# An antibody Fv against a bacterial zinc-finger protein

The surface covered by the binder centred on an acidic loop containing a cysteine, flanked by strands, short helices and loops bearing aromatic side chains. It belonged to a bacterial transcription factor zinc-finger domain-containing protein.

Target sequence: MNKRMKMCPACQQGYLYHSKPKYLHDEIILCDECDAVWLKGMNIFYGEYEKDFYSYVPFMESQGITSECIWEGDLFDHPYYEDENSNDMD

Starting Fv: VH: EVQLVQSGAEVKKPGASVKVSCKASGYTFTSSVMHWVRQAPGQGLEWIGGIYPRSGSTIYRRKFQGRVTMTADTSTSTVYMELSSLRSEDTAVYYCARSQFRQLDYWGQGTLVTVSS VL: DVQVTQSPSSLSASVGDRVTITCRSSQSLLNEDGIIRLSWYLHKPGKAPQLLIYEASNRASGVPDRFSGSGSGTDFTLTISSLQPEDFATYYCMQSVFRPPTFGQGTKVEIK

Folding the sequences together gives this model.
């Protein structure tokens, strides 16, 4: 069964990844082009900024992670595939 | 047609700042990251950073952190790059370039910034 | 930072020659996504750089088919099958798998 990588709904120019920034406790979902962020459990769609999704730098700063450390870790650890969130009835 | 048109050449003294503009047309400005890349005389290409115009989110190469500021004006479809505390080593041609799937598919014509006493 | 190193630094060739330029990355660019974010650019003095190859092997729009890219992991190649007068330029590879994106030092292709 072939899985398709999920295109970023915000920019439609990048793909989404499960992201593991070094100093953040939780994984996030991160676009590799426009840095849009969704948190675990959020519906993945293009909605209102800071309601339905975030931007990486402001989000990490809101978590107390400084600019020197923001880019450390496995930012694009593995792909987020189509139907991951929709199959969460699992 | 995608076009990126940059502001004209600048001559600056050490310690000053420069602000280069890049006006975009022919695509949805807010949907693509804009990058800045420079080339010093006799050197290769060096990535400086990027901005996503919809959110204003920026990423800067570590060596420029604290000296570079990128902004976007969505009403004029224009990105700006400001580099402060200029040194002679900052003499270069500065390019804006549109990103598509993390590759730079359209580039501006370049802006020569000369830093000299 | 991930370093990319080009070889050779320069070469001389005649119109019609086959030209091969290599790019080596300090880390594998192969990720689980199966997308190799390695691109090639052509740059002439006084001109904007031009995207030639994206995702290691795909020609950008309007790029002649004499340009081809190949490779995976750490070793990548740009090939010009039959060099034309307009191809004398400096060529750069760029990796954008890791941040920051980084360019090779360039390969200058000169007419013999």
């Amino acid at each position: 069964m072939n899985k398709r990588m999920k295109m970023c709904p915000a920019c439609q120019q990048g793909y989404l990844y499960h992201s593991k920034p070094k100093y953040l406790h939780d994984e996030i979902i991160l676009c590799d082009e426009c840095d849009a962020v969704w948190l675990k459990g959020m519906n993945i769609f293009y909605g209102e900024y800071e309601k339905d999704f975030y931007s990486y730098v402001p989000f990490m700063e809101s978590q107390g992670i400084t600019s020197e450390c923001i880019w450390e870790g496995d930012l694009f650890d593995h792909p987020y595939y189509e139907d991951e969130n929709s199959n969460d009835m699992d | 047609e995608v076009q990126l048109v940059q502001s004209g050449a600048e001559v600056k003294k050490p310690g000053a700042s420069v602000k280069v503009s890049c006006k975009a047309s022919g695509y949805t400005f807010t949907s693509s990251v804009m990058h800045w890349v420079r080339q010093a005389p006799g050197q290769g290409l060096e990535w400086i950073g990027g901005i996503y115009p919809r959110s204003g989110s920026t990423i800067y190469r570590r060596k420029f952190q604290g000296r570079v500021t990128m902004t976007a004006d969505t009403s004029t479809s224009t990105v700006y790059m400001e580099l402060s505390s200029l040194r002679s080593e900052d003499t270069a041609v500065y390019y804006c370039a549109r990103s598509q799937f993390r590759q730079l598919d359209y580039w501006g014509q370049g802006t020569l910034v000369t830093v000299s006493s | 930072d991930v370093q990319v190193t080009q070889s050779p630094s320069s070469l001389s060739a005649s119109v019609g020659d086959r030209v091969t330029i290599t790019c080596r990355s300090s880390q594998s660019l192969l990720n689980e996504d199966g997308i190799i974010r390695l691109s090639w650019y052509l740059h002439k003095p006084g001109k904007a750089p031009q995207l030639l190859i994206y995702e290691a092997s795909n020609r950008a729009s309007g790029v002649p088919d004499r340009f081809s890219g190949s490779g995976s992991g750490t070793d990548f190649t740009l090939t010009i099958s039959s060099l034309q007068p307009e191809d004398f330029a400096t060529y750069y590879c760029m990796q954008s798998v890791f941040r920051p994106p980084t360019f090779g030092q360039g390969t200058k292709v000169e007419i013999k």

All structures and changes in binding were computed from predicted interfaces, and none was measured. Binder residues are marked VH or VL and numbered sequentially along each chain, while unmarked residues belong to the target. Each mutant was made from, and compared with, the parent sequence, meaning the best design up to that point.

## CDR-H3 and the neighbouring loops

The first mutant had lysine in place of VH Arg54, leucine in place of VH Ile59 and lysine in place of VH Arg102. The original residues had, respectively, hydrogen-bonded to Tyr46, rested against Trp71 and formed a salt bridge with Asp32. With these substitutions, engagement with the target was predicted to be preserved, and the parent sequence was kept. VH Lys54 and VH Leu59 still touched the same aromatic residues, and VH Lys102 traded the salt bridge for a hydrogen bond to the Asp32 backbone. Similar side chains apparently did similar work.

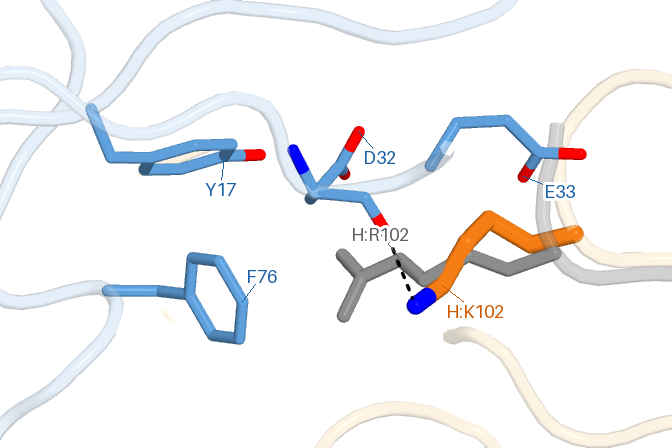
Lysine (orange) in place of VH Arg102 (gray), with target residues Tyr17, Asp32, Glu33 and Phe76 in blue. Only one of the repeated predictions is pictured each time, with dashes for its possible hydrogen bonds; only those that persist from model to model count as bonds in the text.

Serine was put in place of VH Phe101, a CDR-H3 residue that lay against Met7, Gln13, Gly14 and Tyr15. Carrying it, the binder was expected to attach far less firmly. No reliable bound structure emerged, but serine was probably too small and polar to cover the patch beneath the ring.

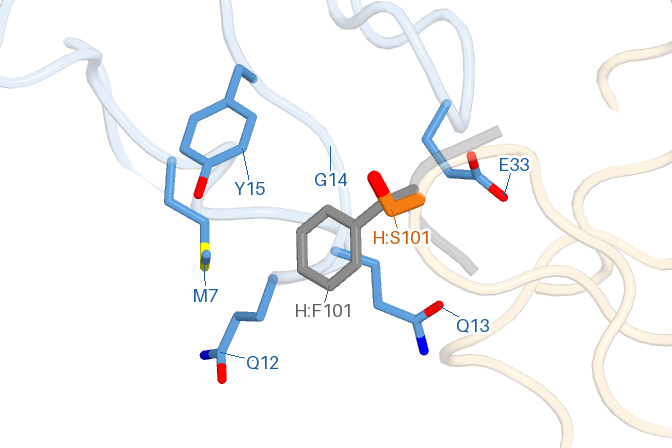
Serine in place of VH Phe101, shown with Met7, Gln13, Gly14 and Tyr15.

Proline in place of VH Ile59 and histidine in place of VH Arg102 again altered the contacts with Trp71 and Asp32. The modelled interface was plausibly as stable as before, and the parent sequence stayed. Proline touched both Trp71 and Asp35, while histidine hydrogen-bonded to Asp32, suggesting that both positions had some latitude.

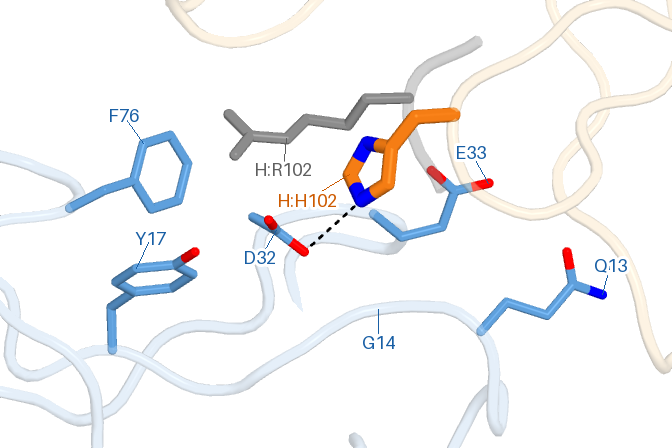
Histidine in place of VH Arg102, shown with Tyr17, Asp32 and Glu33.

Tyrosine in place of VH Arg54, the partner of Tyr46, was paired with methionine in place of VL Arg99, which had formed a salt bridge with Asp35 and leaned on Trp71 and Phe76. The predicted interaction suffered, and the complex could not be modelled with confidence. Removing positive charge near an acidic surface may have been responsible, although the two substitutions could not be separated.

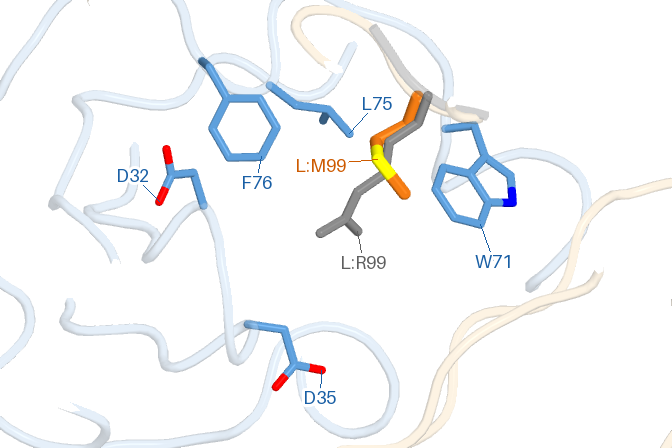
Methionine in place of VL Arg99, shown with Asp35, Trp71 and Phe76.

## Around Glu33 and Gln13

In CDR-H1, leucine went in place of VH Val33, which had sat against Glu33 and Cys34. Engagement was predicted to be enhanced, and this mutant became the parent sequence. The leucine backbone hydrogen-bonded to the backbone of Glu33, while VH Ser31 reached Cys11 and Gln13. VH Arg54 left Tyr46 and formed a salt bridge with Asp35. The gain therefore seemed to come from a resettling of the loops more than from contacts of the leucine side chain.

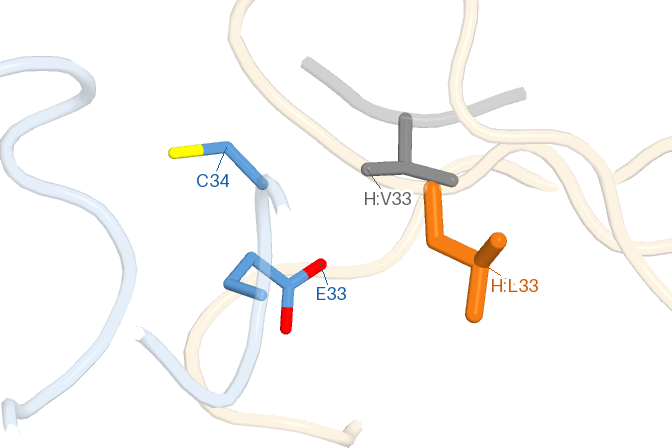
Leucine in place of VH Val33, shown with Glu33 and Cys34.

The next mutant combined serine in place of VH Arg54, glutamate in place of VH Gln100 and asparagine in place of VH Phe101. The arginine had engaged Asp35 and its surroundings, and the other two had touched the patch around Gln13. The binder was expected to attach much less firmly, and no dependable placement was found for it. Lost aromatic packing, a lost salt bridge and added negative charge could each have contributed.

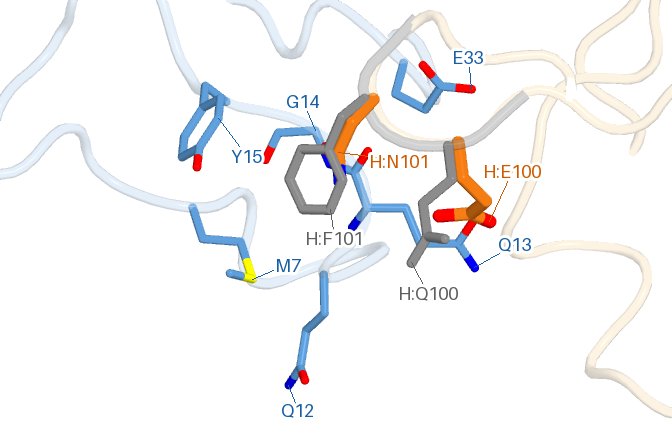
Glutamate in place of VH Gln100 and asparagine in place of VH Phe101, overlaid on the parent's pose with Gln13, Tyr15 and Glu33.

Tryptophan in place of VH Leu33 came with arginine in place of VH Ser99 and threonine in place of VL Arg99. Both old VH residues had hydrogen-bonded to Glu33, whereas the VL arginine by now touched only Trp71. The modelled interface was plausibly more stable, and all three substitutions entered the parent sequence.

The binder shifted on the target. VH Trp33 hydrogen-bonded to the Glu33 backbone and lay against Trp71, VH Arg99 formed a salt bridge with Glu33, and VL Thr99 made no lasting contact. VH Ser57 gained hydrogen bonds to Asp35 and Val57, as did VH Gln100 to Gln13. An indole able to both pack and donate a hydrogen bond, together with a complementary charge, probably suited this site, though no single substitution could be credited.

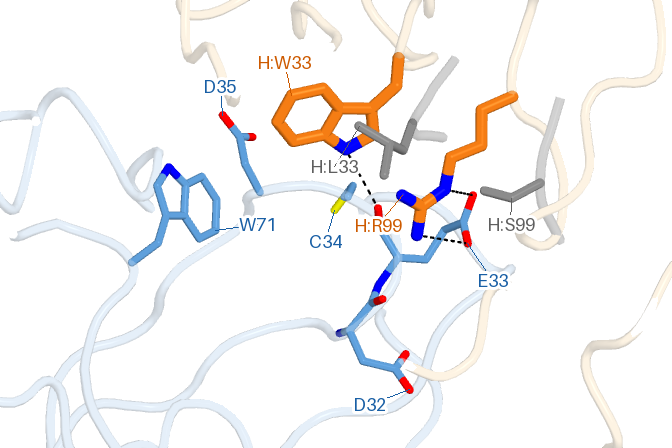
Tryptophan in place of VH Leu33 and arginine in place of VH Ser99, shown with Glu33, Asp35 and Trp71.

## Asp32 and the flanks of the acidic loop

Lysine was put in place of VH Arg102, the salt-bridge partner of Asp32, and tryptophan in place of VL Glu32, which had touched Pro79. The predicted interaction benefited, and both were carried forward. Lysine kept the arginine's contacts, while tryptophan spread across Met5, Tyr17, His78 and Pro79. Covering this largely nonpolar patch was the likelier explanation, but the tryptophan was not tested alone.

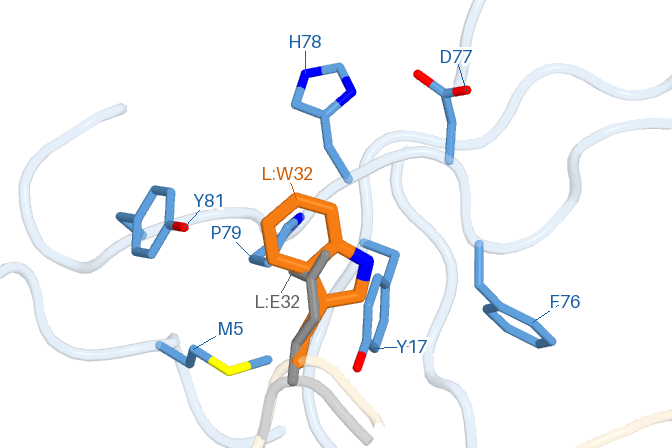
Tryptophan in place of VL Glu32, shown with Met5, Tyr17, His78 and Pro79.

Phenylalanine in place of VH Ser55 accompanied aspartate in place of VL Asn31. The serine had hydrogen-bonded to Asp35 beside Pro58, and the asparagine had only grazed Tyr17. Engagement was predicted to be severely impaired, with no trustworthy model of the complex. The ring may have crowded a small polar site, and the aspartate may have been repelled by the acidic target.

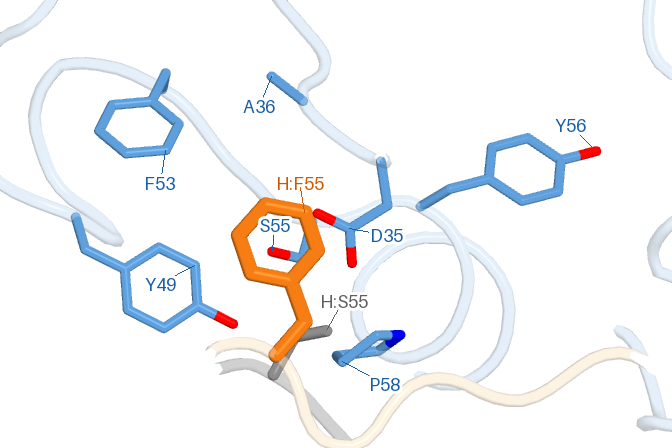
Phenylalanine in place of VH Ser55, overlaid on the parent's pose with Asp35, Phe53 and Pro58.

Glycine in place of VH Gln100 and arginine in place of VH Lys102 changed the residues bonded to Gln13 and Asp32, respectively. Carrying both, the binder was expected to hold far less firmly, and its position was uncertain. Because arginine had served in earlier parent sequences, suspicion fell on the glycine, which removed a polar side chain and may have loosened CDR-H3.

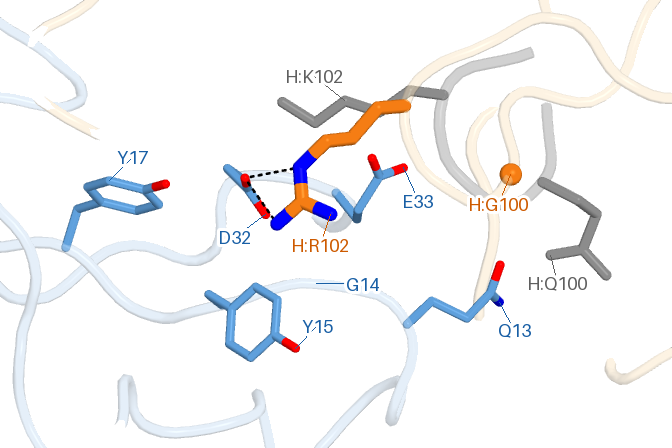
Glycine in place of VH Gln100 and arginine in place of VH Lys102, shown with Gln13, Asp32 and Glu33.

## CDR-H2 and CDR-L1

Another mutant had asparagine in place of VH Tyr52, glycine in place of VH Arg54 and glutamate in place of VL Trp32. The tyrosine had covered Cys34 and Asp35, the arginine had engaged Asp35 and Phe53, and the tryptophan had spanned the Pro79 patch. The modelled interface was much less stable. Asparagine hydrogen-bonded to Asp35, but glycine had no persistent partner and glutamate reached only Pro79. The new bond presumably could not repay the lost packing and salt bridge.

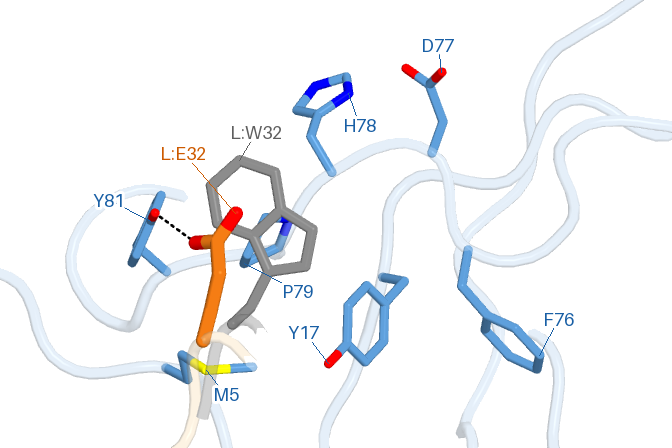
Glutamate in place of VL Trp32, shown with Met5, Tyr17, His78 and Pro79.

Phenylalanine in place of VH Ser57 was combined with leucine in place of VL Asp33. The serine had hydrogen-bonded to Asp35 and the Val57 backbone, while the aspartate had touched Met5 and Tyr15, close to the like charge of Asp32. The predicted interaction suffered greatly, and no convincing bound arrangement was found. Any relief of repulsion was perhaps outweighed by forcing a ring into the serine's position.

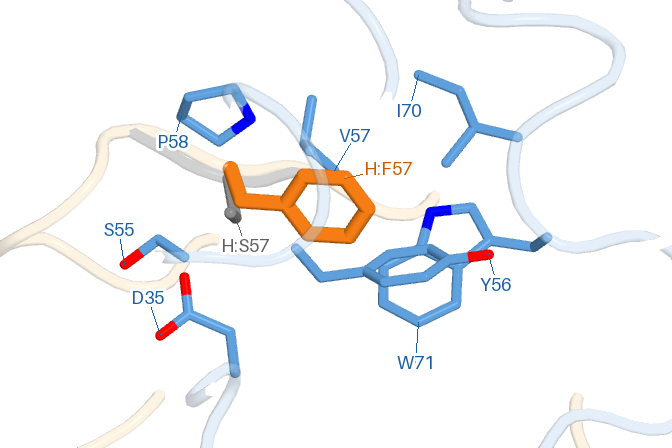
Phenylalanine in place of VH Ser57, overlaid on the parent's pose with Asp35, Val57 and Trp71.

Glutamate in place of VH Ser57 changed that same partner of Asp35 and Val57 on its own. Engagement was predicted to be sharply impaired. The new contacts could not be established, but a longer, negatively charged side chain probably fitted poorly beside Asp35.

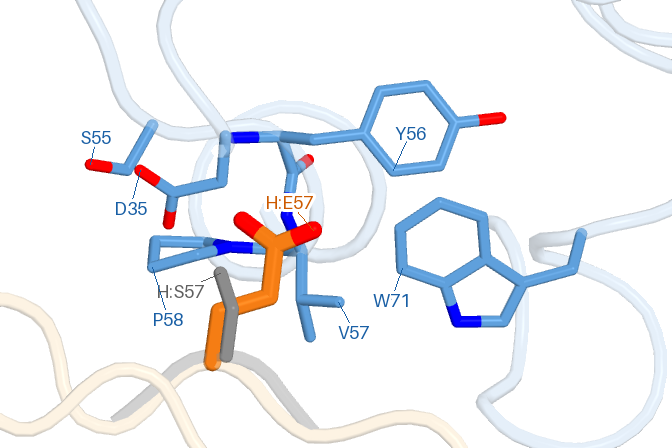
Glutamate in place of VH Ser57, overlaid on the parent's pose with Asp35, Val57 and Pro58.

## Glu33, Trp71 and their surroundings

Alanine in place of VH Thr58, histidine in place of VH Arg99 and phenylalanine in place of VL Asn31 were tried together. The threonine backbone had bonded to Trp71, the arginine had paired with Glu33, and the asparagine had brushed Tyr17. The modelled interface was plausibly less stable. Alanine kept the backbone bond, and phenylalanine settled against Tyr17 and Phe76. However, histidine offered Glu33 only a hydrogen bond, and VH Lys102 lost its salt bridge to Asp32, suggesting that charge pairing mattered more than the added packing.

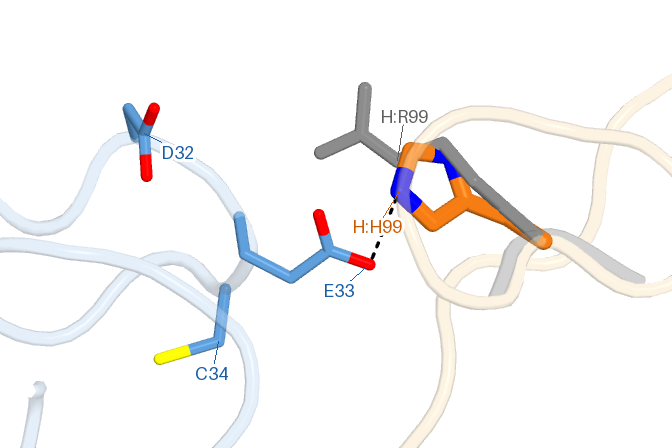
Histidine in place of VH Arg99, shown with Asp32, Glu33 and Cys34.

Histidine went in place of VH Trp33, which had linked the Glu33 backbone with Trp71. With this one substitution, the binder was expected to attach far less firmly, and it could not be placed reliably. The smaller, more polar ring probably could not serve both partners.

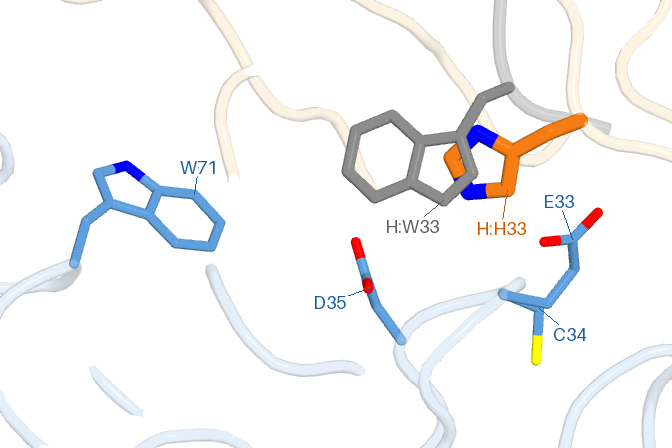
Histidine in place of VH Trp33, shown with Glu33, Cys34, Asp35 and Trp71.

Valine in place of VH Arg54, the partner of Asp35 and Phe53, was paired with threonine in place of VH Phe101, which had rested on Gln13 and bonded through its backbone to Gln13 and Glu33. The predicted interaction suffered. Valine found no steady partner and threonine kept only the bond to Glu33, so losses at either site could have accounted for the decline.

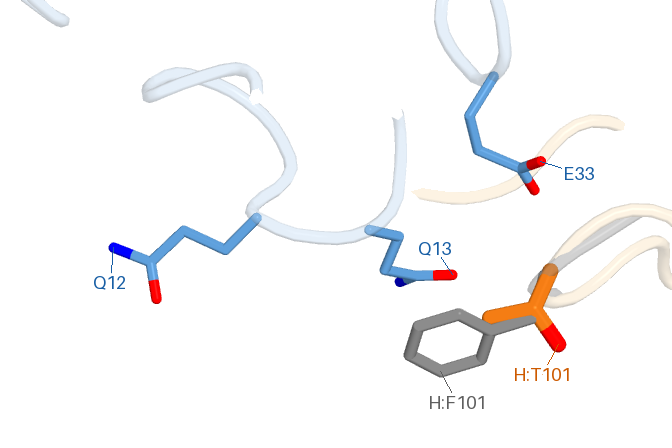
Threonine in place of VH Phe101, shown with Gln12, Gln13 and Glu33.

## The whole interface

The best design of the series differed from the start by VH Trp33, VH Arg99, VH Lys102, VL Trp32 and VL Thr99. It ranked far above the starting Fv in predicted binding, and its interface was modelled with confidence.

Its sequence: VH: EVQLVQSGAEVKKPGASVKVSCKASGYTFTSSWMHWVRQAPGQGLEWIGGIYPRSGSTIYRRKFQGRVTMTADTSTSTVYMELSSLRSEDTAVYYCARRQFKQLDYWGQGTLVTVSS VL: DVQVTQSPSSLSASVGDRVTITCRSSQSLLNWDGIIRLSWYLHKPGKAPQLLIYEASNRASGVPDRFSGSGSGTDFTLTISSLQPEDFATYYCMQSVFTPPTFGQGTKVEIK

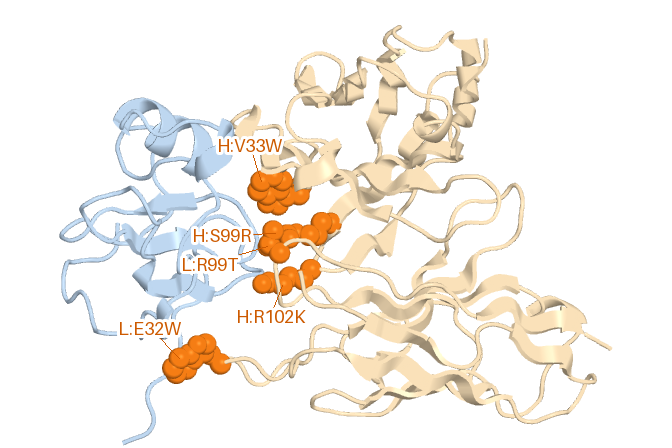
The final complex, with the target in pale blue, the binder in pale orange and side chains that differ from the start as orange spheres.

The predictions favored meeting the acidic loop with positive charge: VH Lys102 at Asp32, VH Arg99 at Glu33 and VH Arg54 at Asp35. Of these, VH position 102 had also accepted arginine or histidine in earlier backgrounds. Around the loop they favored large aromatic residues, with VH Trp33 against Trp71, VH Phe101 at Gln13 and VL Trp32 across the Pro79 patch. The first two were supported by single substitutions, and the third only by combined ones. Neutral hydrogen-bonding residues completed the preferred interface, with small serines at VH positions 55 and 57 beside Asp35, and VH Gln100 at Gln13.

The predictions disfavored shrinking the rings of VH Trp33 or VH Phe101 and placing an acid at VH position 57. Less directly, the combined mutants argued against bulky replacements for the CDR-H2 serines, glycine at VH position 100 and giving up the salt bridges of the final interface.